A binder for this site has to satisfy several kinds of chemistry at once: strand backbone that needs hydrogen-bond partners, nonpolar side chains that need cover from water, and a proline-rich, acidic tail that ends in aromatic rings. The target is a DOMON-like domain-containing protein from Betaproteobacteria, and its partner is a 71-residue minibinder. None of these binders has been made or tested; structures and binding effects alike are predictions.

Target sequence: MRHPDHPARAVLRIHAAVVVEADLRLTLHYHLRGRLDALRVPTPDHALPADRLWAHTCFEVFIARSGSPAYREFNFSPSGQWASYLFDDYRARIDALPPAPPRLEVLRSGDLLSLSATLDADALPAGMTAQTLDELRLGISAVVEAADGRLSYWALAHPAERPDFHDARAFCWQAPEPDPYF

Starting binder: VTDDELNAIIDLVFISGDPDIDPLGDPEFRAFAREVRDEARARVGPGADPRVLILEFGPYDPRRIGAYRRR

Predicted complex (target, then binder):
């Protein structure tokens, strides 16, 4: 099953890391390694429509709380652009004040595309505290655009019969126990 | 961060893709985990206890539909 070439084959691997701090600062790190010259990677010098960052290579996080159908979505573009959306149910977008802007750092070096996003506490579900972090659920994903414009969809989980990052069954990241070596 | 420290805290997600990959043995994955952990320690002030989870994504594959499993 290794033939023919698929856009996902230009991507060797995608790693993510999530750091949640006691003050509820959330940092996501995304490392995409592969043949970057076979991908379309947005850059700061070409502005994208902010409401369609997901139509191009971008990294995403969905932020939810166990027992609630509500969630927030962030899109982070390698261009340095970002977007945020709030939902009170599956794809049911609602109006909301935007959160504090995430701080993005984007690096491209050789075969590595690295993006880090730091979110303030207002990105987390209302009423969250350090003591309730076991209720936090994240969906973590990426869209990768090949040089020919084809998209591939990467995530922690793919519960549906087609790519669907909004499916709450994909919000499967849970905060680990406190690190015994900190 | 030592290898024992990394092994004790890594909670790894496998989502459809190459079933022969073992990310825990992958040097690039471990280098990434070490970098993230070291950065978190550099930012942590006294009394802070950040929670770090290191993950590997899989591409959508209709043959391997499923959710991440944790310990």
């Amino acid at each position: 099953m290794r033939h023919p070439d698929h856009p996902a084959r230009a991507v060797l691997r995608i790693h993510a890391a999530v750091v949640v701090e006691a003050d509820l600062r959330l940092t996501l790190h995304y490392h995409l390694r592969g043949r970057l010259d076979a991908l379309r990677v947005p850059t700061p010098d070409h502005a994208l429509p902010a409401d369609r960052l997901w139509a191009h290579t971008c990294f995403e996080v969905f932020i939810a709380r166990s027992g609630s159908p509500a969630y927030r979505e962030f899109n982070f573009s390698p261009s340095g652009q970002w977007a945020s959306y709030l939902f009170d149910d599956y794809r049911a977008r609602i109006d909301a004040l935007p959160p504090a802007p995430p701080r993005l750092e984007v690096l491209r070096s050789g075969d590595l595309l690295s993006l880090s996003a730091t979110l303030d506490a207002d990105a987390l579900p209302a009423g969250m505290t350090a003591q309730t972090l076991d209720e936090l659920r994240l969906g973590i994903s990426a869209v990768v655009e090949a040089a020919d414009g084809r998209l591939s969809y990467w995530a922690l989980a793919h519960p549906a019969e087609r790519p669907d990052f909004h499916d709450a069954r994909a919000f499967c990241w849970q905060a680990p126990e406190p690190d015994p070596y900190f | 961060v030592t290898d024992d420290e990394l092994n004790a805290i890594i909670d790894l997600v496998f989502i459809s893709g190459d079933p022969d990959i073992d990310p825990l043995g992958d040097p690039e994955f471990r280098a990434f985990a070490r970098e993230v952990r070291d950065e978190a320690r550099a930012r942590v002030g006294p009394g802070a206890d950040p929670r770090v989870l290191i993950l590997e994504f899989g591409p959508y594959d209709p043959r391997r539909i499923g959710a991440y499993r944790r310990r």

Each step makes one or two substitutions in the running best, which at first is the starting binder.

## Step 1: I9->R/G66->T

In the binder's first helix, I9 rests against the target's D179 and P180, while the binder's loop residue G66 shares a backbone hydrogen bond with target H158. With I9->R/G66->T, the binder is predicted to bind less tightly, and the start is retained. The variant cannot be placed reliably, so its contacts are unknown. Threonine may disfavor a backbone shape that glycine adopts easily, but either substitution could be responsible.

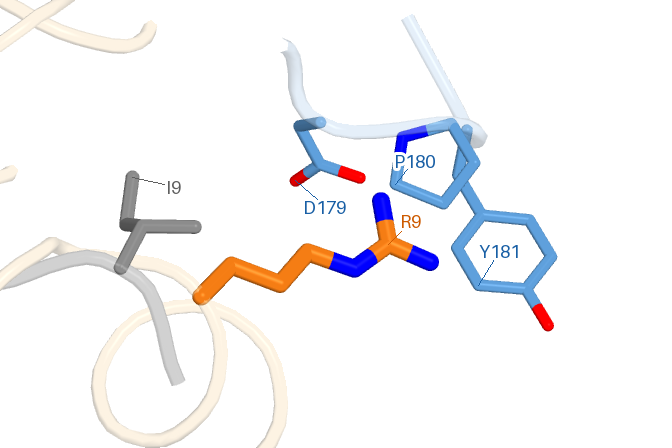
I9->R beside target D179, P180 and Y181, with the old side chain in gray, the new one in orange and target residues in blue. Each close-up shows one of several predicted models, with close polar atoms joined by dashes; some don't hold up in repeat predictions, and the text doesn't count them.

## Step 2: I65->A

The binder's I65 lies across the target loop at P159, A160 and E161. The I65->A change is computed to be about neutral for binding and is not kept. Alanine only grazes target A160, which suggests that the lost packing is worth little.

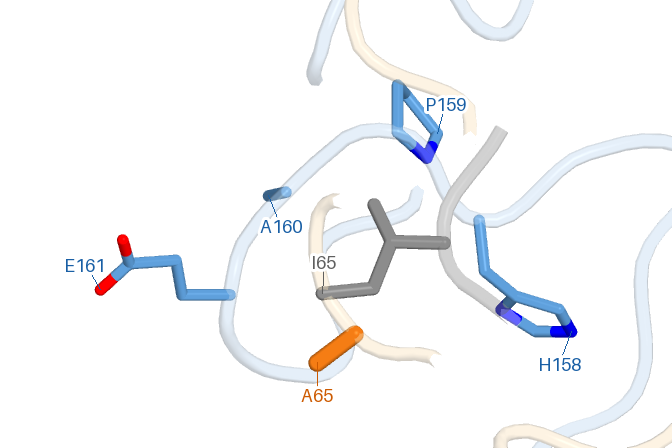
I65->A next to target H158, P159, A160 and E161.

## Step 3: I15->V/F57->Y

Binder I15, in the first strand, has no lasting target contact. Binder F57 reaches from a loop into a largely nonpolar target pocket that includes I14, A16, Y30, I140, W154 and L156. The predicted effect of I15->V/F57->Y is to leave binding much as it is, so the running best stands. V15 also finds no steady partner. Y57 keeps most of the packing, loses target L156 and adds a hydrogen bond to the backbone of target S141, which may only repay the cost of taking a hydroxyl out of water.

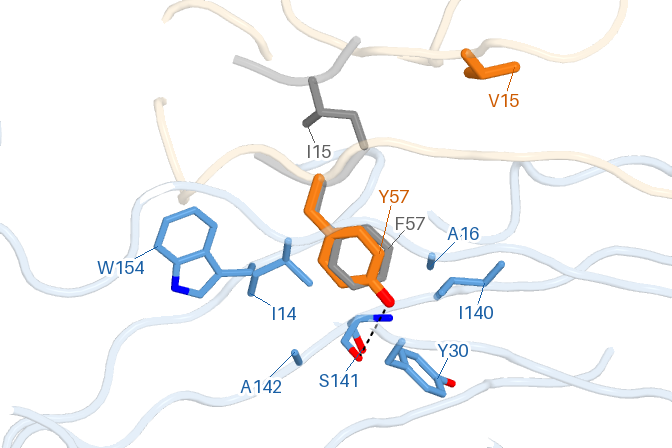
F57->Y and I15->V, with target residues including I14, Y30, I140, S141 and W154.

## Step 4: R43->K

R43, on the binder's second helix, forms a salt bridge with target E21. Carrying R43->K, the binder forms a modelled interaction that roughly matches that of the running best, and arginine stays. Lysine keeps the charge but loses the bridge, merely brushing target T27 and T118. The bridge probably contributes little, as is common where water competes for both charges.

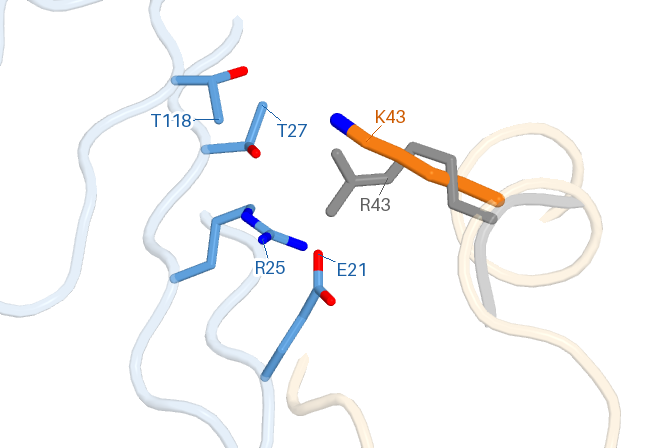
R43->K near target E21, R25, T27 and T118.

## Step 5: F29->Y/R37->V

Both positions are on the binder's second helix. F29 leans on target H15, and R37 forms a salt bridge with target D179, hydrogen-bonds to the backbone of Y181 and touches F182. Next to the running best, the F29->Y/R37->V variant is expected to bind about equally well, and it is set aside. Y29 still meets target H15, V37 retains only target F182, and binder R43 gains a hydrogen bond to target T27. The polar contacts of R37 seem dispensable, although the two substitutions could be offsetting each other.

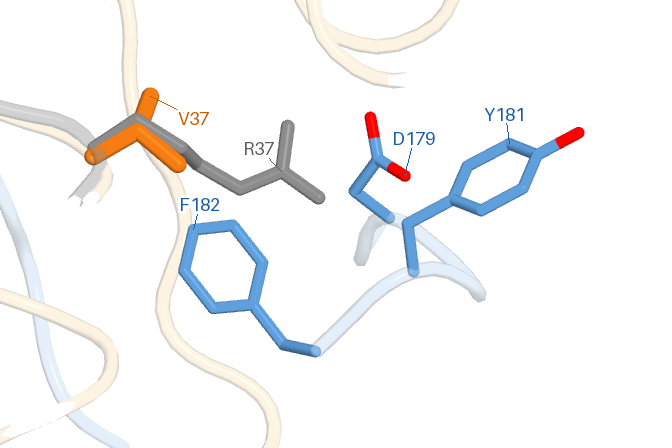
R37->V with target D179, Y181 and F182.

## Step 6: R51->K

In the binder's second strand, R51 pairs its backbone with target V20 and lays its side chain against target P176 and P178. Honestly, the R51->K mutant looks like a step backward in the prediction, and it is dropped. No dependable structure emerges to explain why. Since the charge is unchanged, arginine's longer reach or flat guanidinium group may be what suits these prolines.

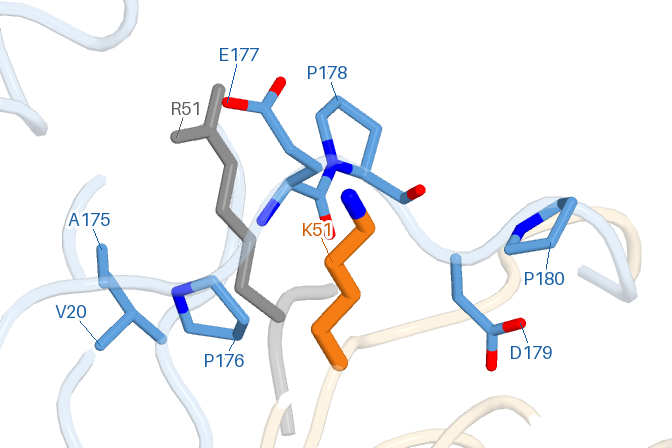
R51->K laid onto the earlier design's pose, with target V20 and A175 through P180.

## Step 7: F29->S

The ring of binder F29 sits against target H15. With F29->S, the binder is predicted to hold the target less tightly, so phenylalanine remains. The bound arrangement is too uncertain to read contacts from. Because tyrosine is tolerated here in step 5, a reasonable inference is that this position needs a ring, or at least bulk, to cover the histidine. Serine may also weaken the helix.

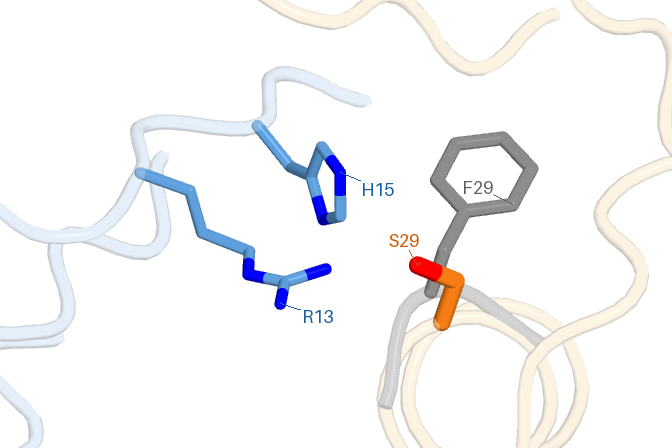
F29->S beside target R13 and H15.

## Step 8: P50->V

P50 begins the binder's second strand and touches target F182. The P50->V change helps predicted binding, and this variant becomes the running best. Valine keeps that contact and adds a backbone hydrogen bond with target D179. Nearby, binder G47 and D49 gain backbone hydrogen bonds with target F182 and A22, respectively. Proline has no backbone NH to donate, whereas valine has one and favors strands, which probably lets this stretch pair more fully with the target.

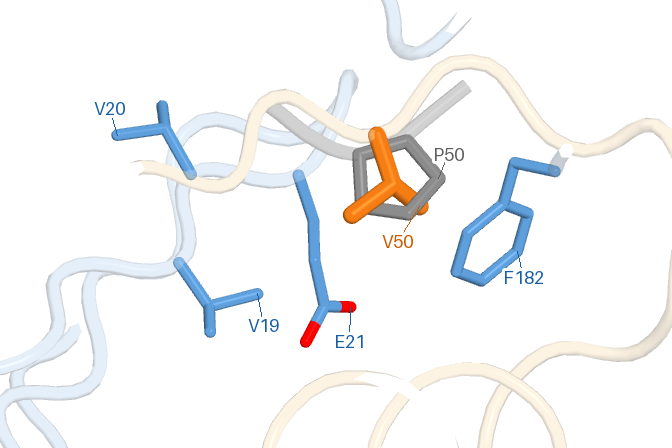
P50->V among target V19, V20, E21 and F182.

## Step 9: R37->I/F57->L

Binder R37 engages the target's tail at D179, Y181 and F182, and binder F57 fills the nonpolar pocket. What R37->I/F57->L does to computed binding is strengthen it, and both substitutions are carried forward. I37 touches only target F182. L57 keeps the backbone hydrogen bond to target I14 and most of the pocket, but no longer reaches Y30 or A142.

Packing shifts elsewhere too: binder I9, R51 and V52 pick up target Y181, L133 and F182, respectively, while some contacts, such as binder V44 with target F182, disappear. Aliphatic side chains may let the interface settle more comfortably, but neither substitution can be credited alone.

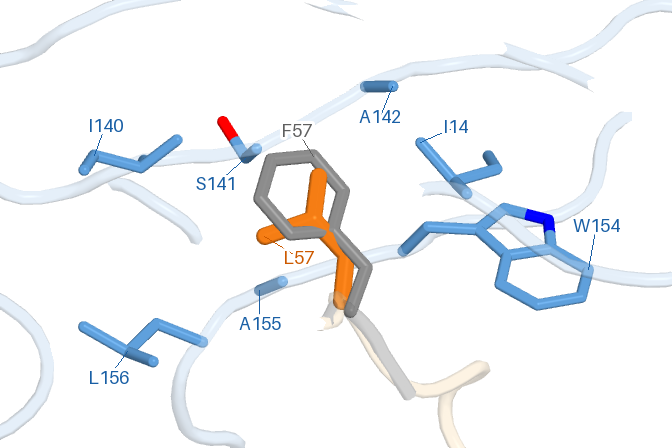
F57->L amid target residues including I14, I140, A142, W154 and L156.

## Step 10: L55->A

L55, in the binder's second strand, pairs its backbone with target A16 and presses against target L156. Carrying L55->A, the binder forms an interaction predicted to be stronger than that of the running best, which it replaces. Alanine keeps the backbone bond and gives up the packing. Binder R51 gains contact with target E177, and binder R70 loses a hydrogen bond to the backbone of target Q174. These contacts do not explain the gain, though leucine may crowd the paired strands.

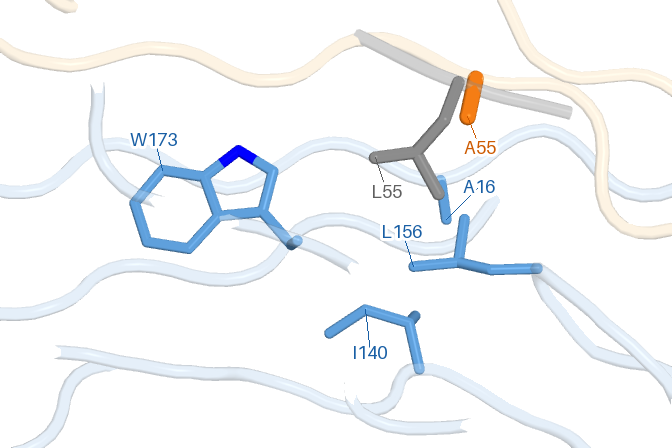
L55->A with target A16, I140, L156 and W173.

## Step 11: Y68->F

Y68, in the binder's closing loop, rests on target C172. Next to the running best, the Y68->F variant binds about equally well in the model and is not adopted. Phenylalanine makes the same contact, so the hydroxyl appears to matter little.

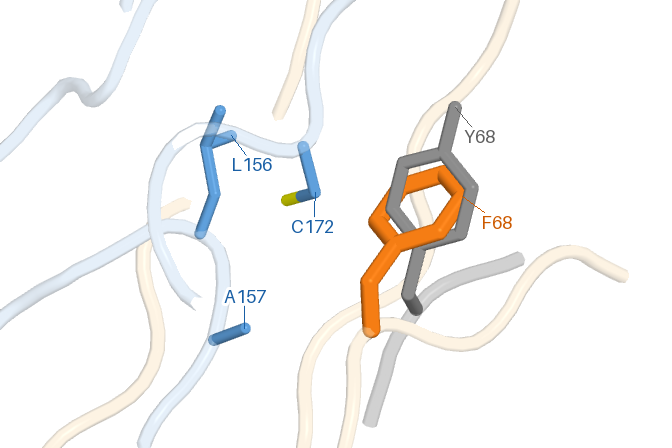
Y68->F near target L156, A157 and C172.

## Step 12: I9->V/E35->D

Binder I9 now contacts target D179 and Y181, while E35, on the binder's second helix, just skims target H31. In the prediction, the I9->V/E35->D mutant honestly looks like a wash, and neither substitution is kept. V9 retains only target D179, D35 has no persistent contact, and binder R51 loses target E177. Shortening both side chains at no evident cost suggests that these contacts are peripheral.

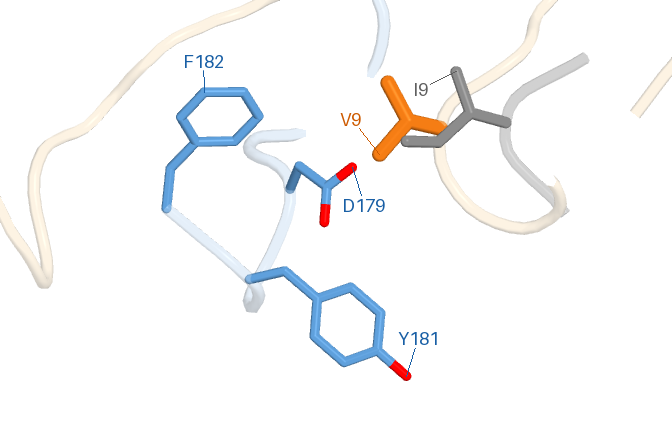
I9->V beside target D179, Y181 and F182.

## Step 13: I54->L

I54, in the binder's second strand, makes only glancing contact with target A16 and A17. With I54->L, the binder is predicted to bind more tightly and becomes the running best. Leucine touches the same alanines just as lightly, but binder I15 now lies against target W173. The local contacts offer no explanation; the benefit may be indirect, through a shift in how the binder's strands sit.

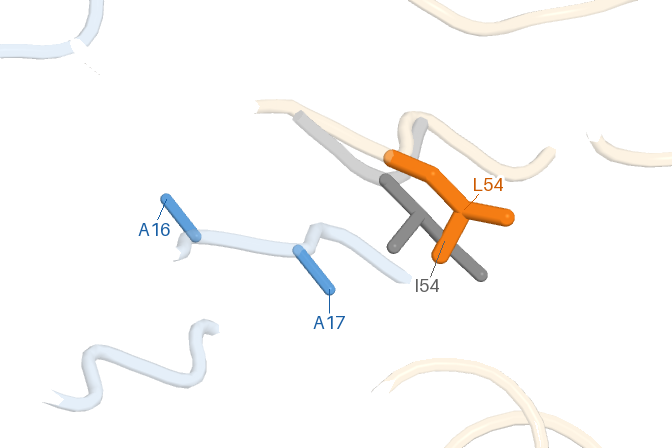
I54->L next to target A16 and A17.

## Step 14: L12->R

From the binder's first helix, L12 scarcely reaches target D179 and P180. The L12->R change is roughly neutral for modelled binding, so leucine stays. Yet arginine forms a salt bridge with target D179, hydrogen-bonds to the backbone of E177 and lies against P176 and P180. The cost of immobilizing and partly dehydrating a long, charged side chain may cancel what these contacts provide.

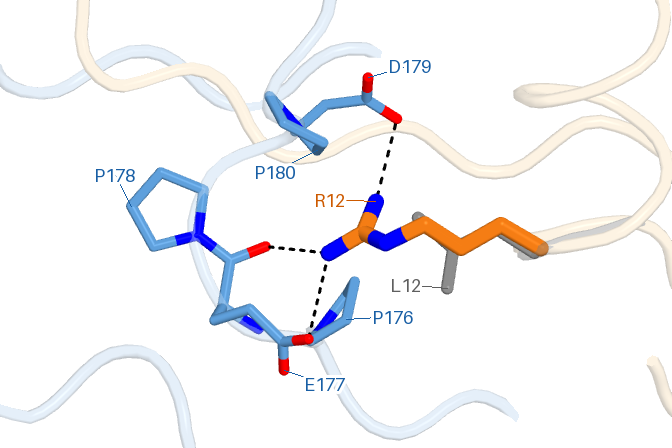
L12->R along target P176 through P180.

## Step 15: V50->M/P59->M

Binder V50 shares a backbone hydrogen bond with target D179 and touches F182, and the binder's loop residue P59 sits on target W154. What V50->M/P59->M does to predicted binding is weaken it greatly, and the pair is discarded. The variant has no trustworthy placement on the target. Flexible methionines replace a strand-favoring valine and a loop-stiffening proline, so lost backbone order is plausible, but the damage cannot be assigned to either site.

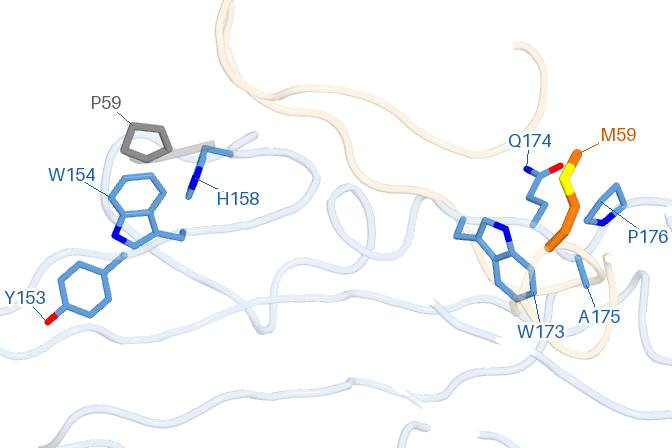
P59->M laid onto the earlier design's pose, with target residues including Y153, W154, H158 and W173.

## Step 16: V13->N

V13, in the binder's first helix, is in faint contact with target D179. Carrying V13->N, the binder forms an interaction expected to be about as strong as that of the running best, which stays in place. Asparagine hydrogen-bonds to target D179, binder L12 gains target P180 and Y181, and binder R43 bonds to target T27. Binder R51, however, loses target A175 and E177, so gains and losses may balance.

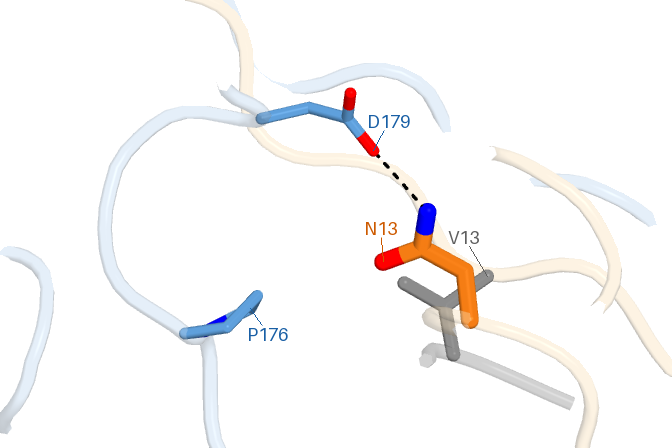
V13->N near target P176 and D179.

## The overall best

The best design is the one from step 13. It carries R37->I/P50->V/I54->L/L55->A/F57->L and is predicted to bind far better than the start, with a confidently modelled interface.

Final binder: VTDDELNAIIDLVFISGDPDIDPLGDPEFRAFAREVIDEARARVGPGADVRVLLAELGPYDPRRIGAYRRR

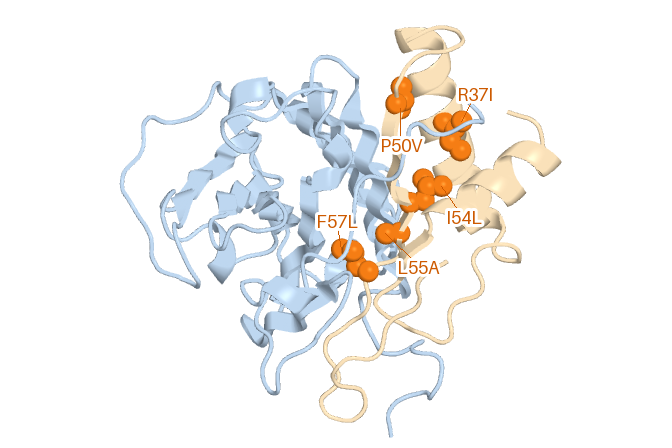
The whole final complex, with the target in pale blue, the binder in pale orange and the side chains that differ from the start as orange spheres.

## What this target wants

The predictions favor a binder built around backbone pairing. Binder positions 49, 51, 53, 55 and 57 run along target A22, V20, V18, A16 and I14, and binder G58, Y60 and G66 continue onto target A155, Y153 and H158. Along this stretch, the favored side chains are valine over proline at 50, arginine over lysine at 51, leucine over isoleucine at 54 and alanine over leucine at 55. The pocket accepts a sizable, mostly nonpolar residue at binder position 57, with leucine there and isoleucine at 37 favored as a pair.

On the binder's second helix, the predictions favor an aromatic ring at 29 against target H15. Binder F32 and V36 cover the neighboring strand surface, though no step varies them. Extra polar contacts from binder positions 12 and 13 bring no clear predicted gain, and the salt bridge at 43 and the bulk at 65 seem expendable. The substitutions to avoid are serine at 29, lysine at 51, arginine at 9 together with threonine at 66 and, above all, methionines at both 50 and 59.